Let's begin with the surface our nanobody covers on the bacterial UPF0235 protein NIDE3568: two helical stretches, a short run of strand and the neighboring loops, with charged and hydrophobic side chains mixed together. All the structures and binding effects here come from computation, and none has been measured.

Here is the target: MREPQATEREQAVRATSEGVTISVHVQPKASRSECAGLHGHAVKIRIAAPPADGAANAELCRFLARCCEVPLSAVHILSGAGSRQKRVLVKGRTAEQVRAQLHLE

And here is the starting nanobody: QWQLVESGGGLVQAGGSLRLSCTASGRVSSRIIMGWYRQTAGNEREWVAYITSGGYTRYADSVKGRFTISRDNAKNTVYLQMNSLKPEDTAVYYCAAQDPGRPSFIDEEDITSWGQGTPVTVSS

Predicted complex (target, then binder):
Amino acid sequence: MREPQATEREQAVRATSEGVTISVHVQPKASRSECAGLHGHAVKIRIAAPPADGAANAELCRFLARCCEVPLSAVHILSGAGSRQKRVLVKGRTAEQVRAQLHLE
Amino acid sequence: QWQLVESGGGLVQAGGSLRLSCTASGRVSSRIIMGWYRQTAGNEREWVAYITSGGYTRYADSVKGRFTISRDNAKNTVYLQMNSLKPEDTAVYYCAAQDPGRPSFIDEEDITSWGQGTPVTVSS
Repeated sequence: MREPQATEREQAVRATSEGVTISVHVQPKASRSECAGLHGHAVKIRIAAPPADGAANAELCRFLARCCEVPLSAVHILSGAGSRQKRVLVKGRTAEQVRAQLHLE
Repeated sequence: QWQLVESGGGLVQAGGSLRLSCTASGRVSSRIIMGWYRQTAGNEREWVAYITSGGYTRYADSVKGRFTISRDNAKNTVYLQMNSLKPEDTAVYYCAAQDPGRPSFIDEEDITSWGQGTPVTVSS
């Protein structure tokens, strides 16, 4: 049996001195961009964009900016730009707000 | 898949209070966001407030400090306590709900279900 854990939410969405980091697993080529919830220590996000180059990354940043109700300029991919596993920084919110806005409560 | 039923509207004098309620019936995801929009005659609907399943709340600037949203998850019911009502609060109030995964409650296009609306009239 497996307990759904507050620690998984805390590991996926973490406060830092510069903002909130989100560990993301991107699923490209979706019909609609959407948050699919926690999957392990990452947030699974479906992205309505092809996986090539910057298209999925641009859509991911736009999607997260809308979810967190921040400007696009507050959202930055910190690592994993060419990988499905990414770390993304969101400025202007607390970790608790981001978890609520991504439906991770 | 599920339906929203509002109640609690009516006529009230300026400075008064009303409490709206909205119950989601049918098979309901435990993680839906619920809230309220309102519409004055001749205008588009505007967002008023929302509350997540975990209790995080947001309010439009025009109602902040006067309106309070709350939620009873066991009953799938949200409440909007409207205090210090003004004539400009006169509108049809719509309960709204958003399935998990959608990006923003404050964008009308991302709302997945609407109530029928309950009229609120605030007389001076």

Residues are numbered sequentially along each chain, without an antibody numbering scheme. Each trial mutates the current lead, initially this starting design.

## Trial 1: Q98L

We start in the binder's CDR3, where Gln98 only grazes target His103. With Q98L, predicted affinity falls sharply. No reliable pose emerges, and so faint a contact hardly explains that; perhaps the glutamine supports the loop's shape.

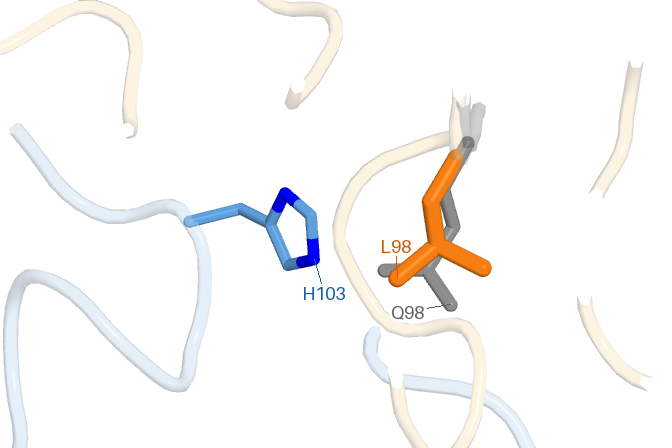
Q98L is overlaid on the earlier pose, with the old side chain gray, the new one orange and target His103 blue. Each close-up shows one of several predicted models, with close polar atoms joined by dashes; the discussion ignores those that don't recur across predictions.

## Trial 2: G101P

Further along CDR3, Gly101 makes a backbone-to-backbone hydrogen bond with target Cys35. The modelled outcome of G101P is a large loss in binding. The complex has no dependable placement, plausibly because proline lacks an amide hydrogen and restricts the backbone.

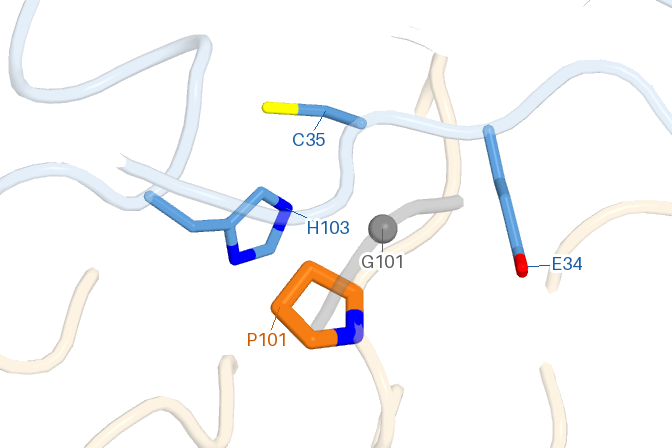
G101P is overlaid on the earlier pose beside target Glu34, Cys35 and His103.

## Trial 3: I33K

Over in CDR1, Ile33 rests against target His103. The predicted consequence of I33K is stronger binding, and this becomes the current lead. Lysine keeps that packing and adds a hydrogen bond to target Gln101, which apparently outweighs binder Tyr56 losing contact with the same glutamine.

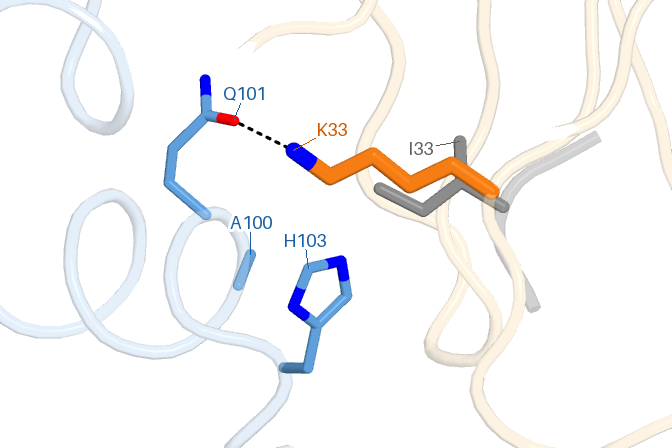
I33K is shown with target Ala100, Gln101 and His103.

## Trial 4: G54H

In CDR2, the backbone of Gly54 hydrogen-bonds to target Glu105. For G54H, computed affinity is lower. Histidine lies against Glu105 and bonds to its backbone, and binder Tyr56 regains target Gln101. But the binder loses hydrogen bonds from Lys33 and Tyr50 to that glutamine, and from Thr52 to Glu105, suggesting that bulk here disturbs a wider network.

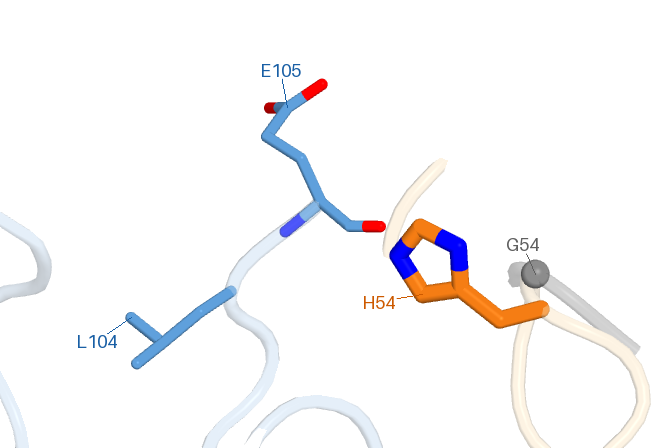
G54H appears beside target Leu104 and Glu105.

## Trial 5: R102F

Arg102 in CDR3 leans on target Arg32, although both are positive. Compared with the current lead, R102F shows a predicted loss of affinity. Phenylalanine keeps the contact and removes the like charge, so the contacts alone don't explain the result.

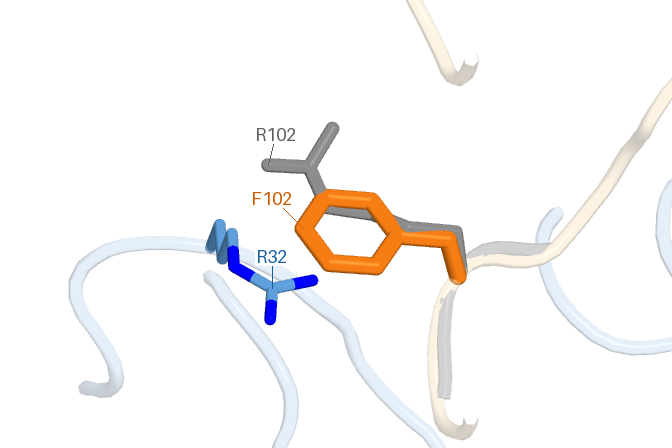
R102F is drawn with target Arg32.

## Trial 6: S53R

Ser53 in CDR2 just brushes target Glu105. With S53R, expected affinity roughly matches the current lead, so serine stays. Arginine bonds to the Glu105 backbone, while target Gln101 trades its hydrogen bond with binder Lys33 for packing with Tyr56. These changes may simply cancel.

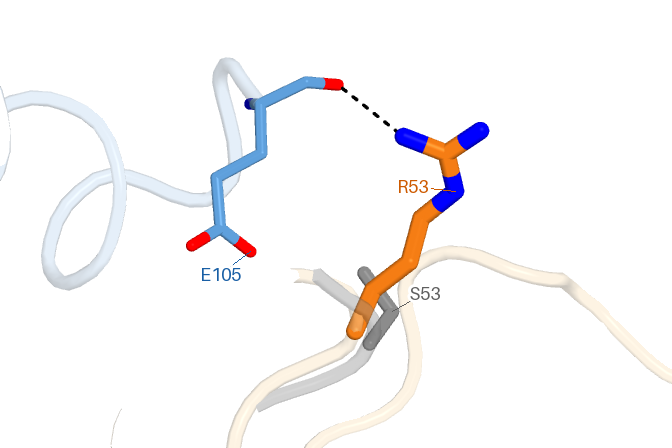
S53R is shown next to target Glu105.

## Trial 7: R58N

Arg58 in CDR2 forms a salt bridge with target Glu69 and sits near target Arg93. The predicted outcome of R58N is essentially no change, and it isn't carried forward. Asparagine hydrogen-bonds to Glu69, and relief from repulsion may offset the missing salt bridge.

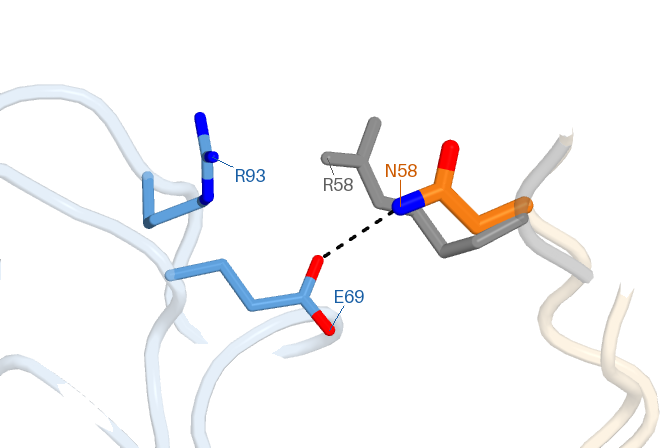
R58N appears with target Glu69 and Arg93.

## Trial 8: G101P

Now G101P is made with Lys33 present, binder Gly101 still bonding to the backbone of target Cys35. The modelled consequence is much weaker binding. This time we can see a pose: proline touches target His103, but the Cys35 bond disappears, as does the bond from Lys33 to target Gln101. That supports our backbone explanation.

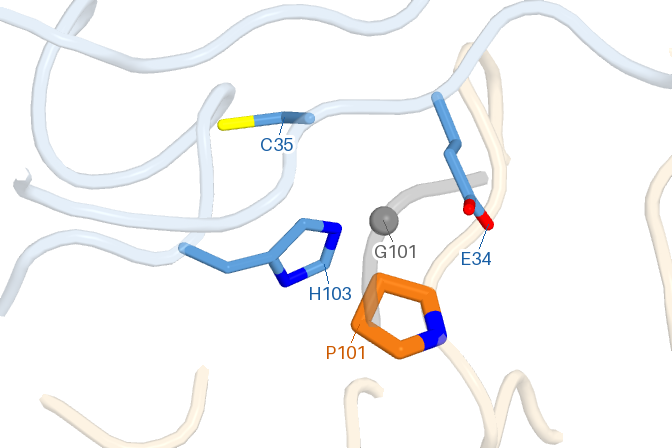
G101P is shown among target Glu34, Cys35 and His103.

## Trial 9: R102G

Back to binder Arg102, lying against target Arg32. For R102G, predicted affinity is far lower. Glycine gives up Arg32 and scarcely reaches target His103, though binder Thr52 picks up target Ala100. Since phenylalanine costs less, a substantial side chain probably helps with packing or with steadying the loop.

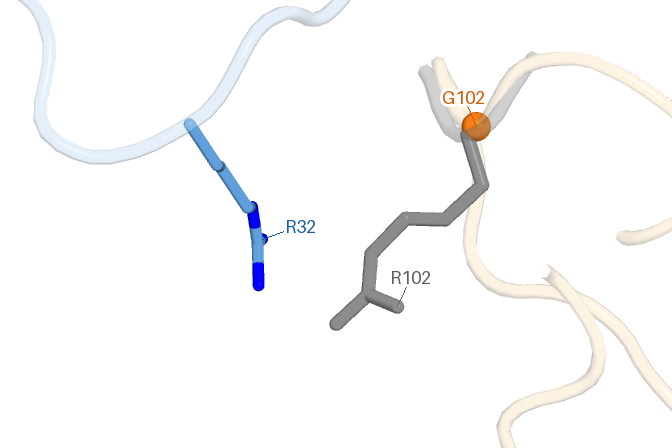
R102G is pictured beside target Arg32.

## Trial 10: Y56D

Tyr56 in CDR2 lies across target Gln97 and Ala100 on a helix. Against the current lead, Y56D shows a large computed loss of affinity. Aspartate only skims these residues and target Gln101, presumably being too short and polar to replace the ring.

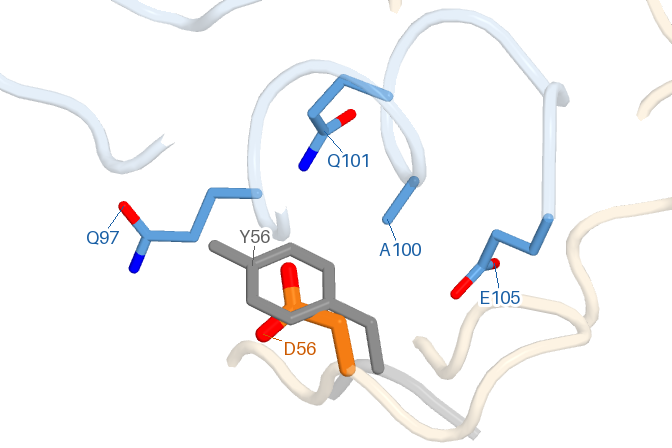
Y56D is shown with target Gln97, Ala100, Gln101 and Glu105.

## Trial 11: G101Q

We return to binder Gly101, the backbone partner of target Cys35. With G101Q, predicted affinity decreases. The new glutamine keeps that bond and even adds packing against target Glu34. Contacts don't account for this loss, but a backbone shape best suited to glycine would fit both glutamine and proline.

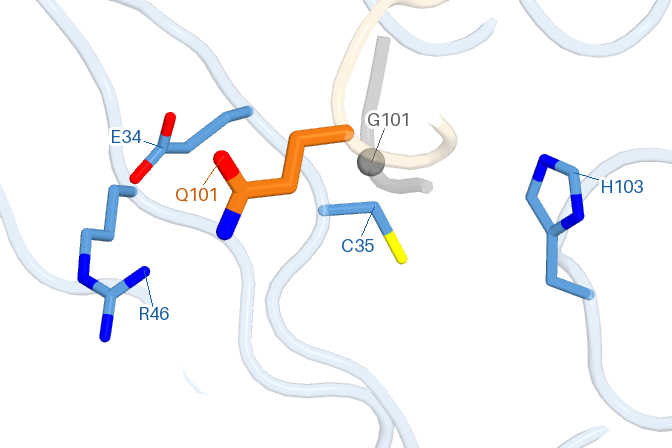
G101Q appears with target Glu34, Cys35, Arg46 and His103.

## Trial 12: I106F

Ile106 in CDR3 sits against target Glu69. The outcome of I106F is a large loss in modelled binding. With no trustworthy pose to inspect, we can only suspect that the ring is too bulky for this spot.

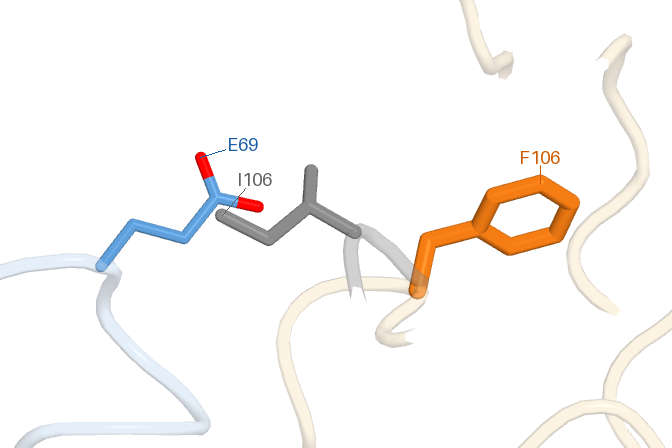
I106F is overlaid on the earlier pose next to target Glu69.

## Trial 13: S104M

Nearby, binder Ser104 contacts target Arg66. The expected consequence of S104M is greatly weakened binding. Methionine still touches Arg66, and binder Pro103 gains target Cys67, so the contacts offer no explanation. The loop may prefer something small or polar here.

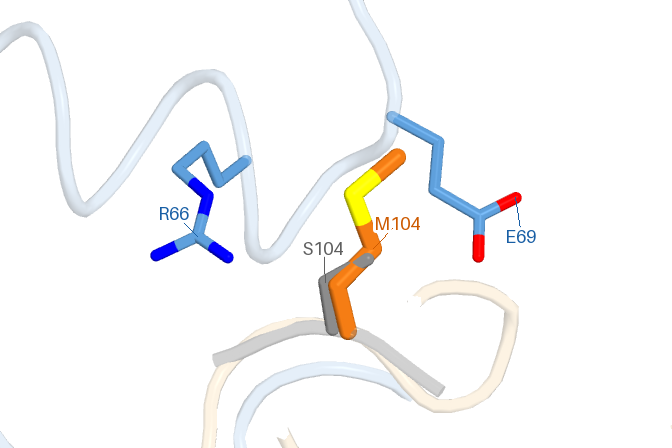
S104M is drawn with target Arg66 and Glu69.

## Trial 14: D99G

Asp99 in CDR3 has no lasting contact with the target. For D99G, predicted affinity is higher, and the mutation joins I33K in the current lead. Glycine makes no lasting contact either, but binder Arg31, Lys33 and Pro103 gain packing against target His103, Gln101 and Cys67, respectively. Perhaps it lets the loops settle closer.

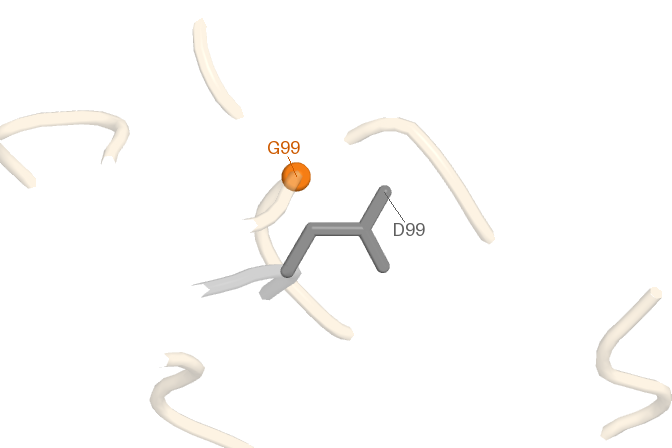
D99G is shown with no target residue near enough to draw.

## Trial 15: P103E

Binder Pro103 now nestles against target Phe63, Arg66 and Cys67. Compared with the current lead, P103E shows a steep predicted loss of affinity. Glutamate keeps those contacts and forms salt bridges with target Arg62 and Arg66, while binder Arg31 bonds to the backbone of target Cys35. Yet binder Gly101 loses its own Cys35 bond, and Lys33 and Arg102 lose packing with target Gln101 and Arg32. The new charge pairs seem to come at the expense of the loop's fit.

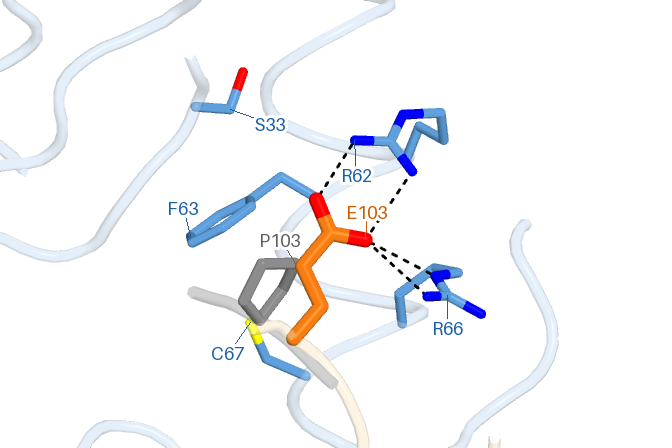
P103E appears among target Ser33, Arg62, Phe63, Arg66 and Cys67.

## Trial 16: R31N

Arg31 in CDR1 rests on target His103. With R31N, computed affinity is about level with the current lead, which keeps its arginine. Asparagine preserves the contact, which may be enough, although binder Lys33 loses its packing against target Gln101.

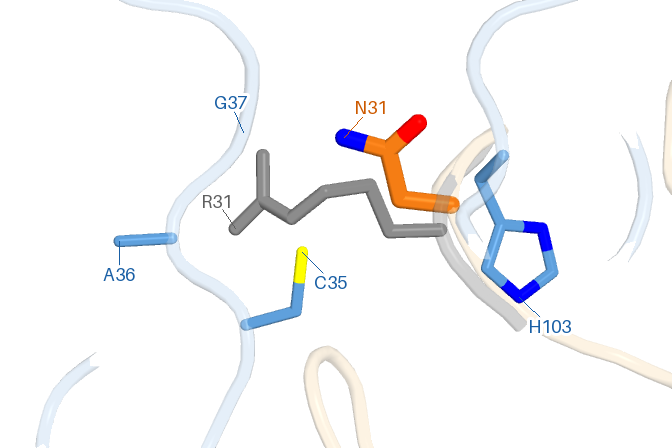
R31N is shown with target Cys35, Ala36, Gly37 and His103.

## Trial 17: Y50F

Tyr50 in CDR2 hydrogen-bonds to target Glu69 and Gln101 and also presses against Glu69. The predicted outcome of Y50F is little change, so tyrosine stays. Phenylalanine hardly reaches either partner, while binder Arg31 gains a bond to the backbone of target Cys35. Either the hydroxyl contributes little or that gain compensates.

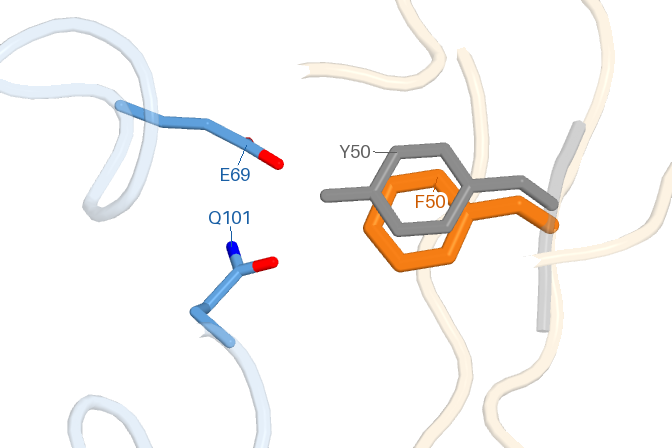
Y50F is pictured with target Glu69 and Gln101.

## Trial 18: I32S

Ile32 in CDR1 makes only glancing contact with target His103. The modelled consequence of I32S is stronger binding, and it enters the current lead. Serine is similarly peripheral, but neighboring Arg31 now hydrogen-bonds to the backbone of target Cys35 and, through its own backbone, to His103. A smaller residue probably helps CDR1 position that arginine.

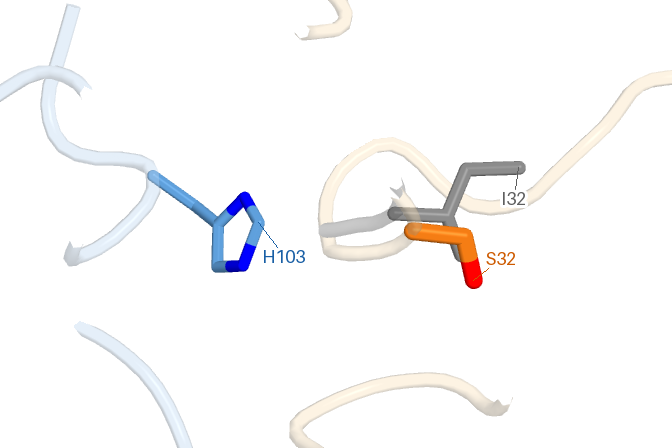
I32S is drawn beside target His103.

## Trial 19: P103D

Here we change binder Pro103, still seated on target Phe63, Arg66 and Cys67. For P103D, predicted affinity is far lower. No convincing pose results. Taken with glutamate, this suggests that an acidic side chain cannot replace proline's rigid, nonpolar ring.

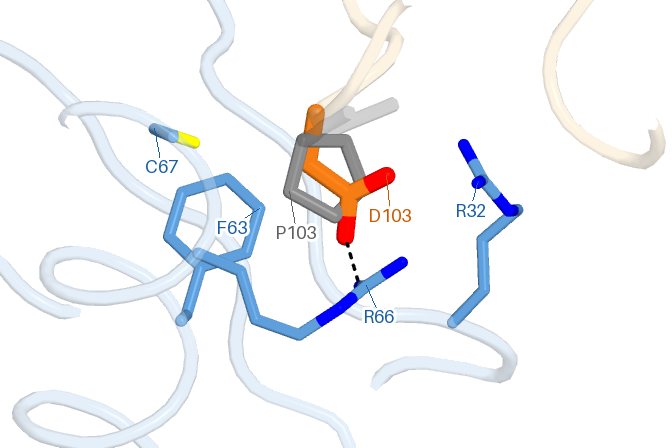
P103D is overlaid on the earlier pose's target Arg32, Phe63, Arg66 and Cys67.

## What this target wants

The best design overall carries I32S/I33K/D99G. It is predicted to bind far better than the start, with a confidently modelled interface.

Here is its sequence: QWQLVESGGGLVQAGGSLRLSCTASGRVSSRSKMGWYRQTAGNEREWVAYITSGGYTRYADSVKGRFTISRDNAKNTVYLQMNSLKPEDTAVYYCAAQGPGRPSFIDEEDITSWGQGTPVTVSS

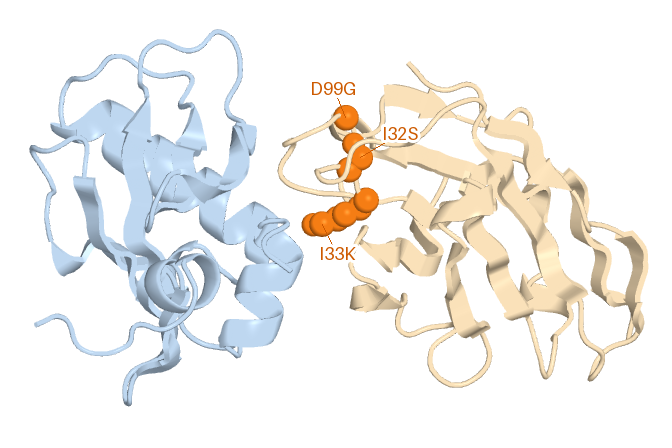
The final complex shows the target in pale blue and the binder in pale orange, with I32S/I33K/D99G as orange spheres.

So what do the predictions favor? In the binder's CDR3, they favor Gly101 for backbone pairing with target Cys35, a long Arg102 against target Arg32, Pro103 on the helix around target Phe63, a small Ser104, and Ile106 against target Glu69. Binder Asp107 and Asp110 form salt bridges with target Arg66, though neither is tested.

In CDR2, they favor the Tyr56 ring over target Gln97 and Ala100, and a compact Gly54 beside target Glu105. In CDR1, Lys33 offers both length for target His103 and a polar tip for target Gln101. Small residues at binder positions 32 and 99 appear to help indirectly, while positions 31, 50, 53 and 58 tolerate the substitutions tried.

On the binder, the predictions argue against leucine at 98, proline or glutamine at 101, glycine or phenylalanine at 102, acids at 56 or 103, and added bulk at 54, 104 or 106. Above all, they favor preserving the fit of CDR3 over adding contacts that disturb it.